# Side-chain swaps in a minibinder against a DUF2188 protein

The target is a DUF2188 domain-containing protein from Streptosporangiales, possibly just one domain of it.

Target sequence: MSFDRHLAEIAREFPHWTIWRSDAGRWWATRHHPISAAQREAGCAMTIDADDPEGLRDQLRDQERRAGEQHSWRAGPAPP

Starting binder, 73 residues: SNPGLELLKFFLSQLEKRGIQKNLAQHIRSAIEKYEAAPDTEETHENALEAAEWMVKSLKKDLGDKYEDFVNN

Predicted starting complex, target first:
Amino acid sequence: MSFDRHLAEIAREFPHWTIWRSDAGRWWATRHHPISAAQREAGCAMTIDADDPEGLRDQLRDQERRAGEQHSWRAGPAPP
Amino acid sequence: SNPGLELLKFFLSQLEKRGIQKNLAQHIRSAIEKYEAAPDTEETHENALEAAEWMVKSLKKDLGDKYEDFVNN
Repeated sequence: MSFDRHLAEIAREFPHWTIWRSDAGRWWATRHHPISAAQREAGCAMTIDADDPEGLRDQLRDQERRAGEQHSWRAGPAPP
Repeated sequence: SNPGLELLKFFLSQLEKRGIQKNLAQHIRSAIEKYEAAPDTEETHENALEAAEWMVKSLKKDLGDKYEDFVNN
């Protein structure tokens, strides 16, 4: 049995992303919600990947930093 | 009308036919459901194209040399 603690930890750390492994074991993350053209211009991506869990974490931190600088994702039920 | 969505559908059918890449196929299936339900806008089309690009990257990285055989069948 292989329970991957890294996958569970990353998923908890980044709740707006789905964390998954490819069939060969690559690490992938996909956003739950679409990104705008402005977010894309700022370097946001819908899906990222890495060879290992630390590489995925690094990319996720960078993605969240870029999204935070845009503020278009502000918490709250309303904004598209 | 949505080339990204069409690519996702085509590759999903090929993966299911061969019975490979079950994790990727599930991710593609979820993406297809999302983009079929979404408005037919330029933003949605761009997001679907990006998903199709990452699907191809995942296939290339997982399949290696076998990727060319997969796409040429």

The target's site lies largely on strands bearing Trp20, Ser22, Arg26, Trp28, Thr30, Thr47 and Asp49. Its loops contribute Asp23, Ala24 and Met46, and a helix supplies Arg40. The binder meets this surface mainly with its second and third helices.

All structures here are computer models, and all binding effects are predicted from them, not measured. Each trial swaps binder residues in the working design, the best one so far, and is compared with it.

## Trial 1: glutamate in place of Asp62

Problem: Is any binding penalty predicted from glutamate in place of Asp62?

Solution: Yes, a large one. On the binder's third helix, Asp62 hydrogen-bonds to target Ser22 and the backbone of target Asp23 and Ala24. Glutamate keeps the charge but yields no reliable pose. Its extra carbon may overshoot these partners in the starting arrangement.

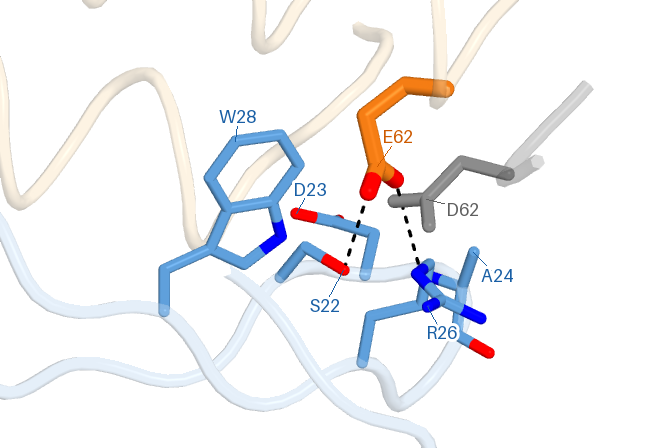
Glutamate (orange) in place of Asp62 (gray), with target Ser22, Asp23, Ala24, Arg26 and Trp28 (blue). In every panel, a dashed line is a polar contact in that particular model; a bond that most other predictions lack is treated as absent in the text.

## Trial 2: lysine in place of Gln21

Problem: A colleague expects poorer binding with lysine in place of Gln21. Does the prediction agree?

Solution: Yes, predicted binding is far poorer. Binder Gln21 sits in a loop, resting against target Asp23. Lysine might seem a natural partner for that acid, yet the variant cannot be placed with confidence. The contacts do not explain why.

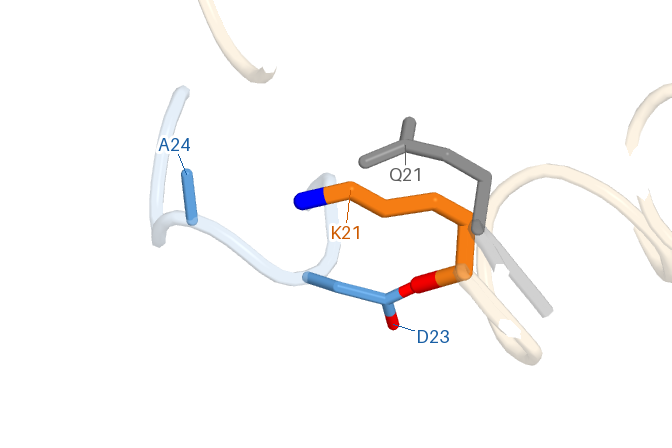
Lysine in place of Gln21, with target Asp23 and Ala24.

## Trial 3: histidine in place of Lys22

Problem: In the model, does histidine in place of Lys22 tighten or loosen the complex?

Solution: It loosens the modelled complex greatly, leaving the pose uncertain. Lys22, on the binder's second helix, hydrogen-bonds through its backbone to target Asp23. Histidine has the same backbone, so the cost may lie in losing positive charge near that acid.

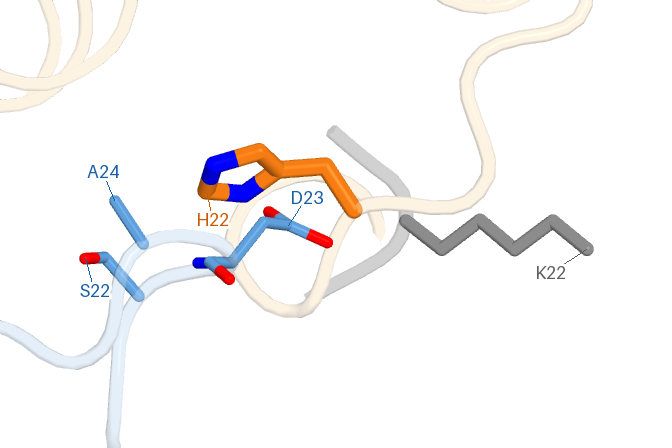
Histidine in place of Lys22, overlaid on the earlier pose, with target Ser22, Asp23 and Ala24.

## Trial 4: threonine in place of Asp62

Problem: How does predicted affinity change with threonine in place of Asp62?

Solution: It falls steeply, and no dependable pose emerges. Threonine's single hydroxyl probably cannot reproduce the hydrogen bonds that aspartate makes with target Ser22 and the adjoining loop.

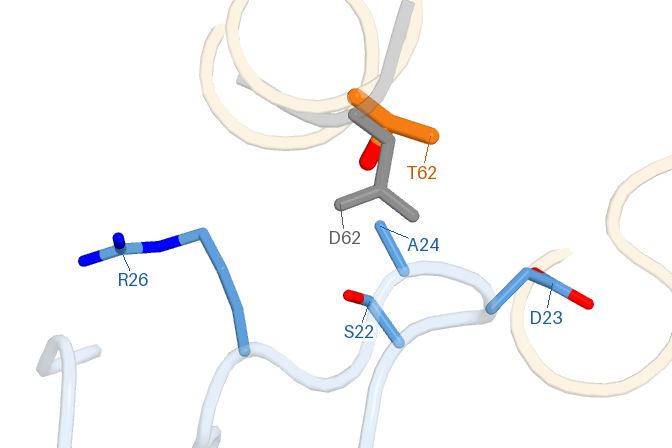
Threonine in place of Asp62, overlaid on the earlier pose, with target Ser22, Asp23, Ala24 and Arg26.

## Trial 5: valine in place of Ser58, glutamate in place of Asp62

Problem: Is there a binding penalty from combining valine in place of Ser58 with glutamate in place of Asp62?

Solution: None; the prediction is a large bonus, and both swaps enter the working design. On the binder's third helix, Ser58 touches only target Trp28, whereas valine lies against both Trp20 and Trp28, offering their rings a nonpolar surface. Binder Glu62 gives up aspartate's bonds to the loop backbone and hydrogen-bonds to target Ser22 and Trp28.

Elsewhere, binder Lys34 gains a hydrogen bond to the backbone of target His32, and binder Trp54 meets target Ala45 and Met46. Binder Gln21 and Leu24 lose their contacts with target Asp23, and binder Glu46 loses its salt bridge to target Arg40.

Glutamate alone fares badly in trial 1, so valine may settle the helix where the longer acid fits. Valine is not tested alone, leaving glutamate's share of the gain unknown.

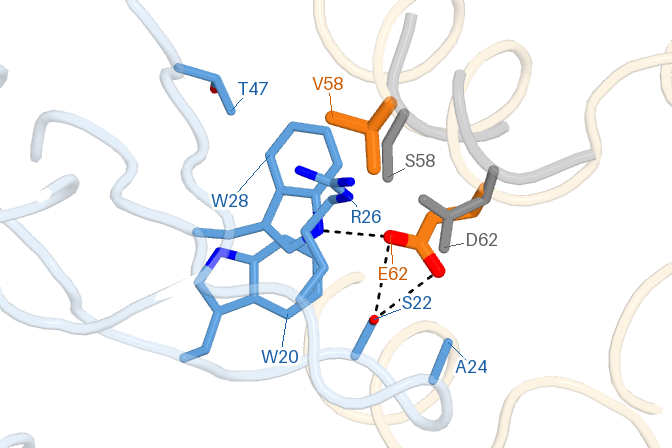
Valine and glutamate in place of Ser58 and Asp62, the old binder overlaid on the new pose, with target Trp20, Ser22 and Trp28.

## Trial 6: valine in place of Trp54

Problem: Is my colleague justified in expecting weaker binding with valine in place of Trp54?

Solution: No, predicted binding is comparable, and the working design keeps tryptophan. From the binder's third helix, Trp54 leans on target Ala45 and Met46, while valine touches target Met46 and Thr47. A smaller nonpolar group apparently suffices here.

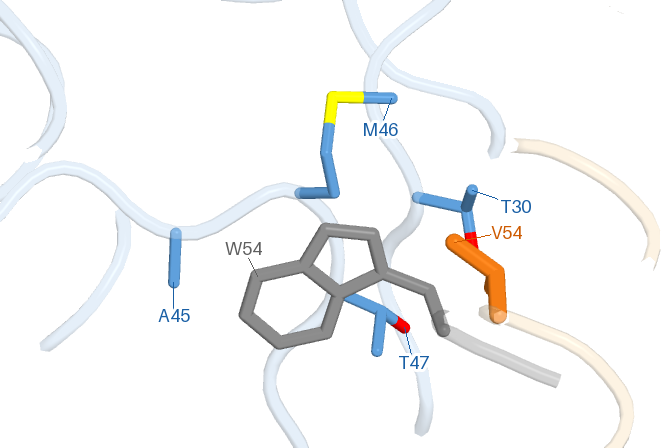
Valine in place of Trp54, with target Thr30, Ala45, Met46 and Thr47.

## Trial 7: tyrosine in place of His27

Problem: Does tyrosine in place of His27 tighten or loosen the modelled complex?

Solution: It loosens it considerably. Both side chains reach from the binder's second helix to target Trp20 and Thr30, so the contacts alone give no explanation. The larger ring and its hydroxyl may fit the space poorly.

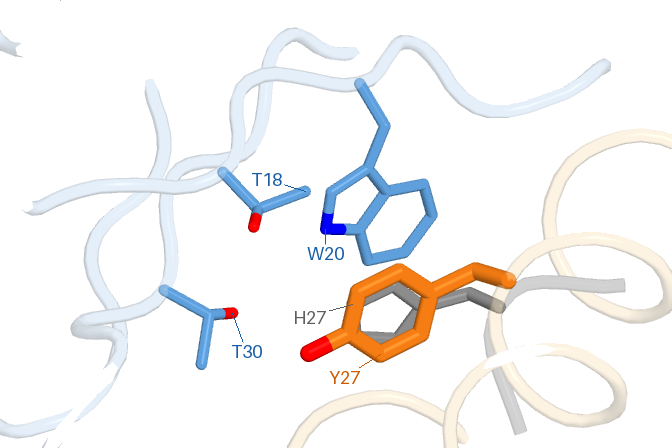
Tyrosine in place of His27, with target Thr18, Trp20 and Thr30.

## Trial 8: glutamate in place of Lys57

Problem: What happens to predicted affinity with glutamate in place of Lys57?

Solution: It drops sharply. Neither residue at this third-helix position keeps steady contact with the target, yet binder Asn23 stops packing against target Asp23, and binder Trp54 against target Ala45 and Met46. The charge reversal may act indirectly, perhaps by unsettling a helix already rich in glutamates.

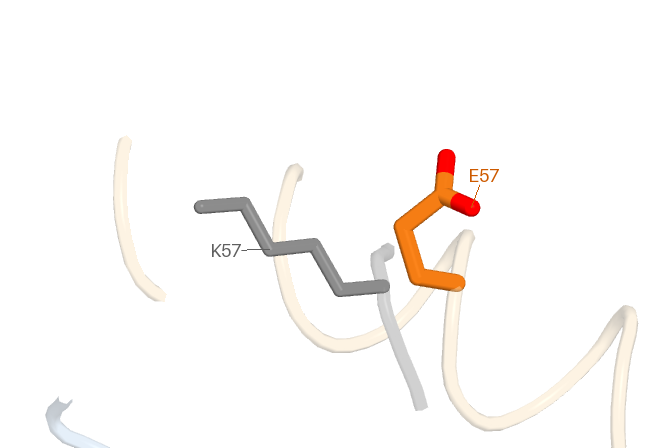
Glutamate in place of Lys57, with no target residue near enough to draw.

## Trial 9: histidine in place of Lys22

Problem: With Val58 and Glu62 now in the binder, does histidine in place of Lys22 carry a penalty?

Solution: Yes, a heavy predicted penalty. Lysine's backbone still bonds to target Asp23 in the working design, and histidine again leaves the binder's placement unresolved. This is consistent with positive charge helping here in both settings.

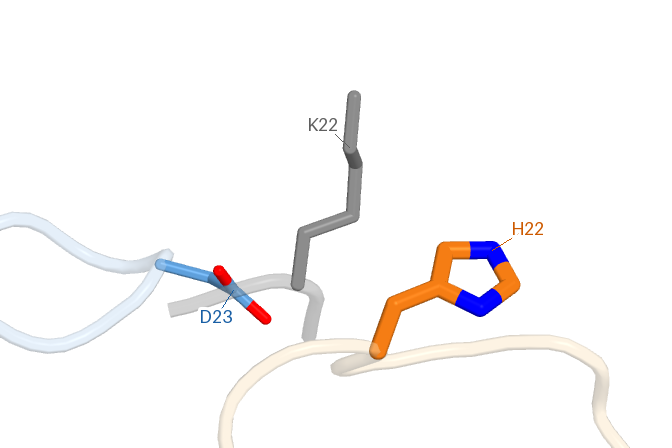
Histidine in place of Lys22, with target Asp23.

## Trial 10: tyrosine in place of Lys61

Problem: My colleague thinks tyrosine in place of Lys61 weakens binding. Does the model concur?

Solution: Yes, predicted binding is much weaker, with no trustworthy pose. Lys61, on the binder's third helix, lies against target Trp28 and forms a salt bridge with target Asp49. Neutral tyrosine cannot make that bridge, which seems to outweigh any repulsion between lysine and nearby target Arg26.

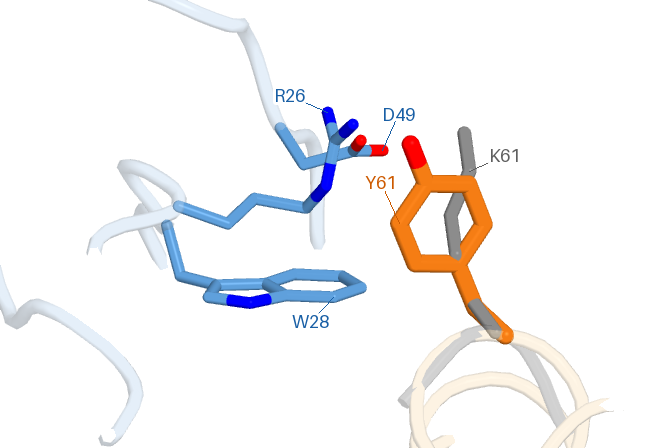
Tyrosine in place of Lys61, overlaid on the earlier pose, with target Arg26, Trp28 and Asp49.

## Trial 11: isoleucine in place of Val58

Problem: Is the complex tighter or looser with isoleucine in place of Val58?

Solution: Neither; modelled binding is about the same, and valine stays. Isoleucine preserves the contacts with target Trp20 and Trp28 and also reaches target Thr47. There appears to be room for another carbon, but little reward for it.

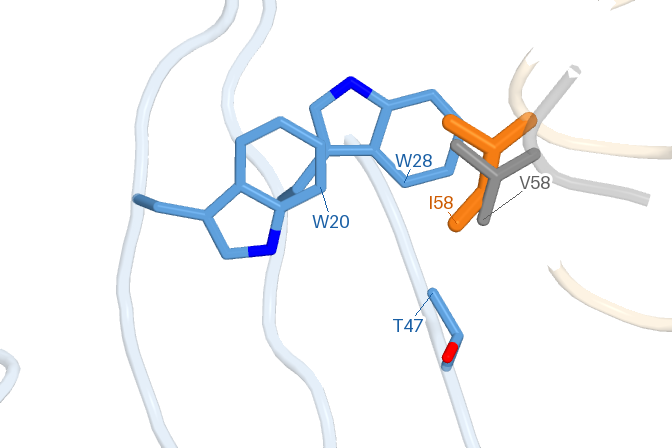
Isoleucine in place of Val58, with target Trp20, Trp28 and Thr47.

## Trial 12: threonine in place of Val58

Problem: How does predicted affinity respond to threonine in place of Val58?

Solution: It falls a long way, and the pose becomes uncertain. Threonine has nearly valine's shape, with a hydroxyl replacing one methyl. The comparison suggests that target Trp20 and Trp28 need a nonpolar partner, since burying a hydroxyl costs it its bonds to water.

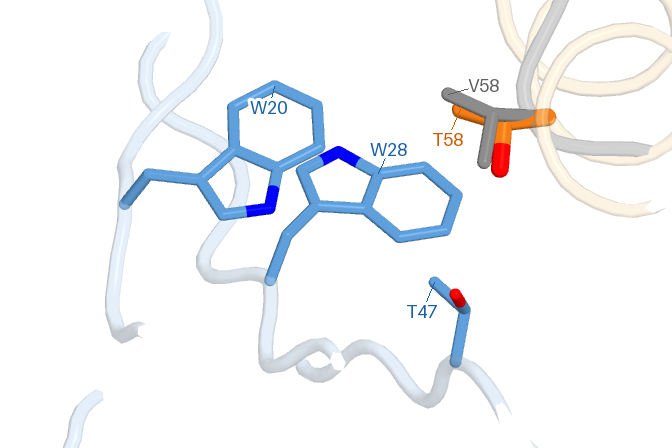
Threonine in place of Val58, overlaid on the earlier pose, with target Trp20, Trp28 and Thr47.

## Trial 13: lysine in place of Glu50

Problem: Any predicted binding penalty from lysine in place of Glu50?

Solution: Yes, a severe one. Glu50, on the binder's third helix, forms a salt bridge with target Arg40 and touches target Met46. Lysine gives no convincing pose, plausibly because it turns that attraction into repulsion.

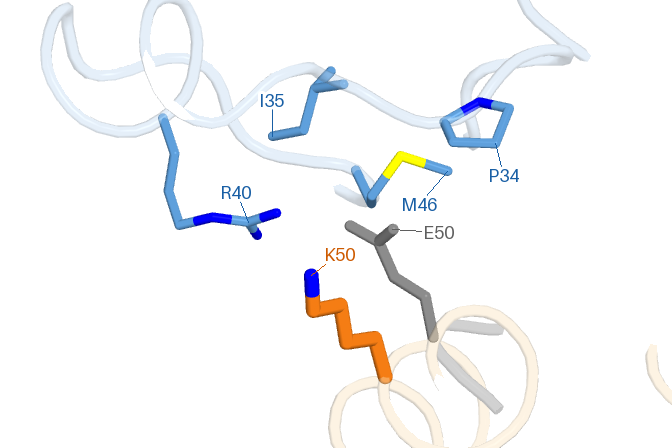
Lysine in place of Glu50, with target Pro34, Ile35, Arg40 and Met46.

## Trial 14: leucine in place of His27

Problem: Is it true, as a colleague suspects, that the binder holds less well with leucine in place of His27?

Solution: No, it is predicted to bind more strongly, and leucine joins the working design. It keeps histidine's contacts with target Trp20 and Thr30 and adds target Thr18. A nonpolar side chain probably suits the tryptophan ring and threonine methyls better.

Nearby, binder Gln21 regains contact with target Asp23 and hydrogen-bonds to it. Binder Lys22 and Asn23 lose their backbone bonds to that residue, and Asn23 no longer rests on target Ser22.

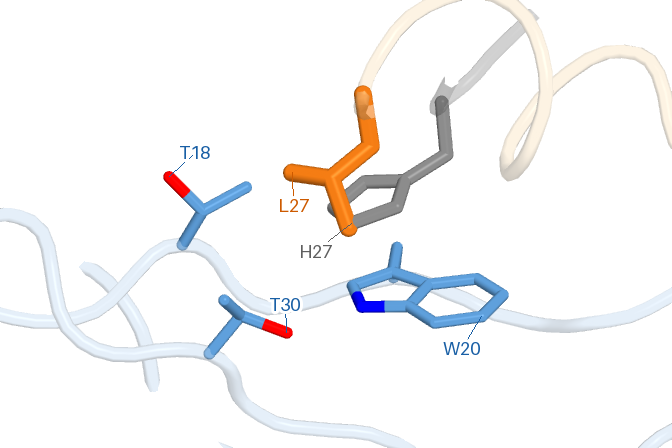
Leucine in place of His27, with target Thr18, Trp20 and Thr30.

## Trial 15: lysine in place of Leu27

Problem: In the model, does lysine in place of Leu27 tighten or loosen the complex?

Solution: It loosens the modelled complex markedly, and no reliable pose remains. Leucine covers target Thr18, Trp20 and Thr30, none of which offers a negative charge. Burying lysine's charged tip there is likely to be costly.

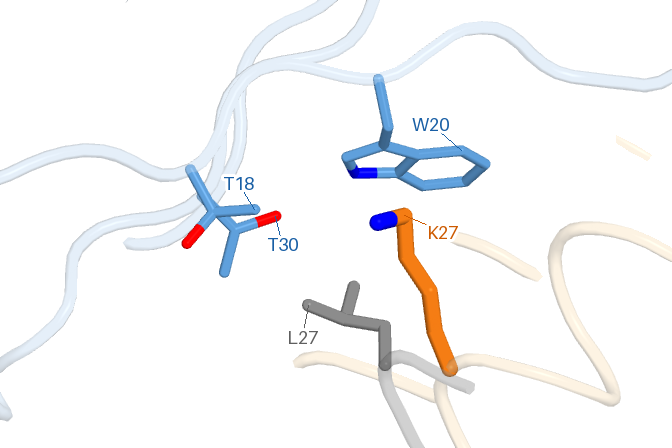
Lysine in place of Leu27, with target Thr18, Trp20 and Thr30.

## Trial 16: alanine in place of Val58

Problem: What change in predicted affinity follows from alanine in place of Val58?

Solution: A large fall, with the binder's position left in doubt. Valine now touches target Trp20, Trp28 and Thr47. Alanine is also nonpolar, but its lone methyl is probably too small to span them.

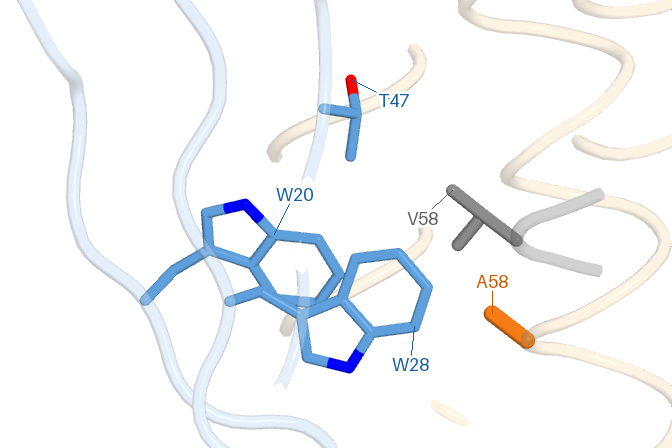
Alanine in place of Val58, with target Trp20, Trp28 and Thr47.

## Trial 17: tyrosine in place of Glu62

Problem: Does tyrosine in place of Glu62 bring a binding penalty?

Solution: Yes, a large one is predicted, without a dependable pose. Glutamate fits against target Ser22 and Trp28 and hydrogen-bonds to both. Tyrosine's bulky ring probably cannot position its hydroxyl to do the same.

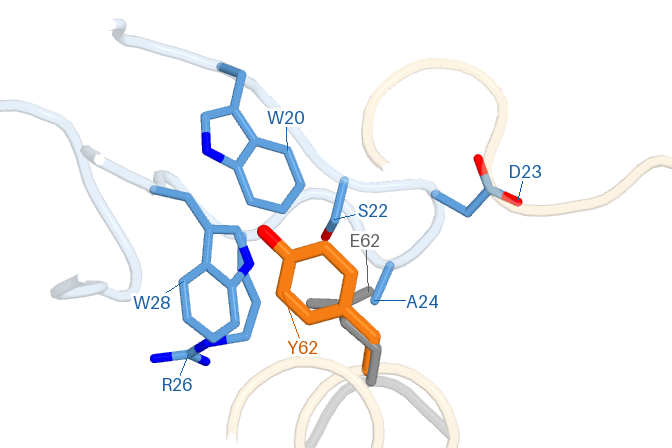
Tyrosine in place of Glu62, overlaid on the earlier pose, with target residues including Ser22 and Trp28.

## Trial 18: phenylalanine in place of Ala51

Problem: A colleague anticipates poorer binding with phenylalanine in place of Ala51. Would you agree?

Solution: No, computed binding is stronger, and the working design takes the swap. Ala51, on the binder's third helix, makes no lasting contact with the target. Phenylalanine reaches target Thr30 and Met46, apparently filling unused space and giving methionine's flexible chain a ring to lie against.

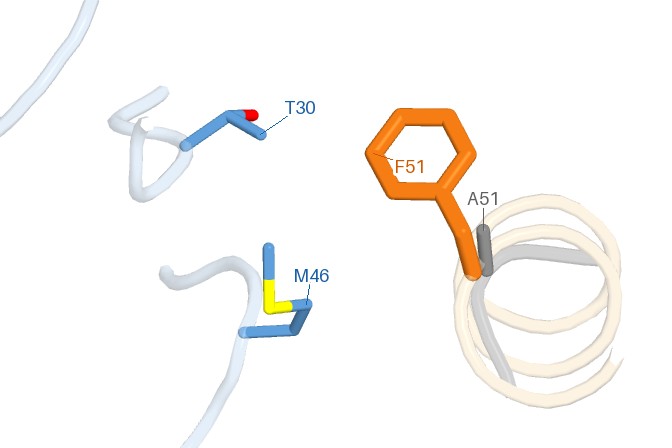
Phenylalanine in place of Ala51, with target Thr30 and Met46.

## Trial 19: glutamine in place of Glu62

Problem: Does glutamine in place of Glu62 make the modelled complex tighter or looser?

Solution: Much looser, with no settled pose, so glutamate stays. Glutamine is similar in size but uncharged, and replaces one hydrogen-bond acceptor with a donor. Target Ser22 and Trp28 can both donate hydrogen bonds, which may explain the preference for a carboxylate.

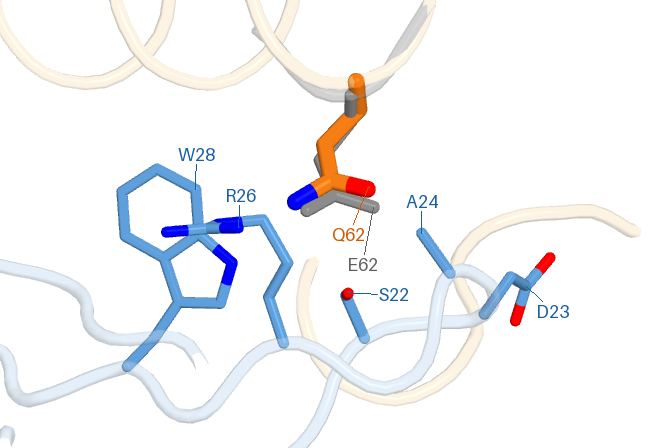
Glutamine in place of Glu62, overlaid on the earlier pose, with target residues including Ser22, Arg26 and Trp28.

## What this target wants from a binder

The best design overall comes from trial 18 and carries leucine in place of His27, phenylalanine in place of Ala51, valine in place of Ser58 and glutamate in place of Asp62. Its predicted binding is far better than the starting binder's, and its interface is modelled with confidence.

Final sequence: SNPGLELLKFFLSQLEKRGIQKNLAQLIRSAIEKYEAAPDTEETHENALEFAEWMVKVLKKELGDKYEDFVNN

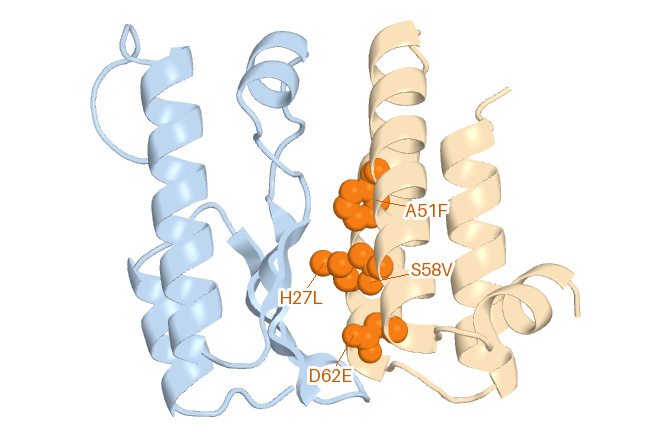
The final complex, with the target pale blue, the binder pale orange and side chains that differ from the start as orange spheres.

The predictions favor nonpolar cover for the target's strands. That means leucine at binder position 27 over target Thr18, Trp20 and Thr30, phenylalanine at 51 against target Thr30 and neighboring Met46, and valine or isoleucine at 58 against target Trp20 and Trp28. Binder position 54 accepts either tryptophan or valine.

Around this patch, they favor matched polar partners: binder Glu50 with target Arg40, binder Lys61 with target Asp49 and, once Val58 is present, binder Glu62 with target Ser22 and Trp28. They also favor keeping binder Gln21, Lys22 and Lys57, for less evident reasons.

The binder swaps predicted to be worth avoiding are tyrosine or lysine at 27, a small or polar residue at 58, charge reversal at 50 or 57, and a neutral replacement at 61 or 62.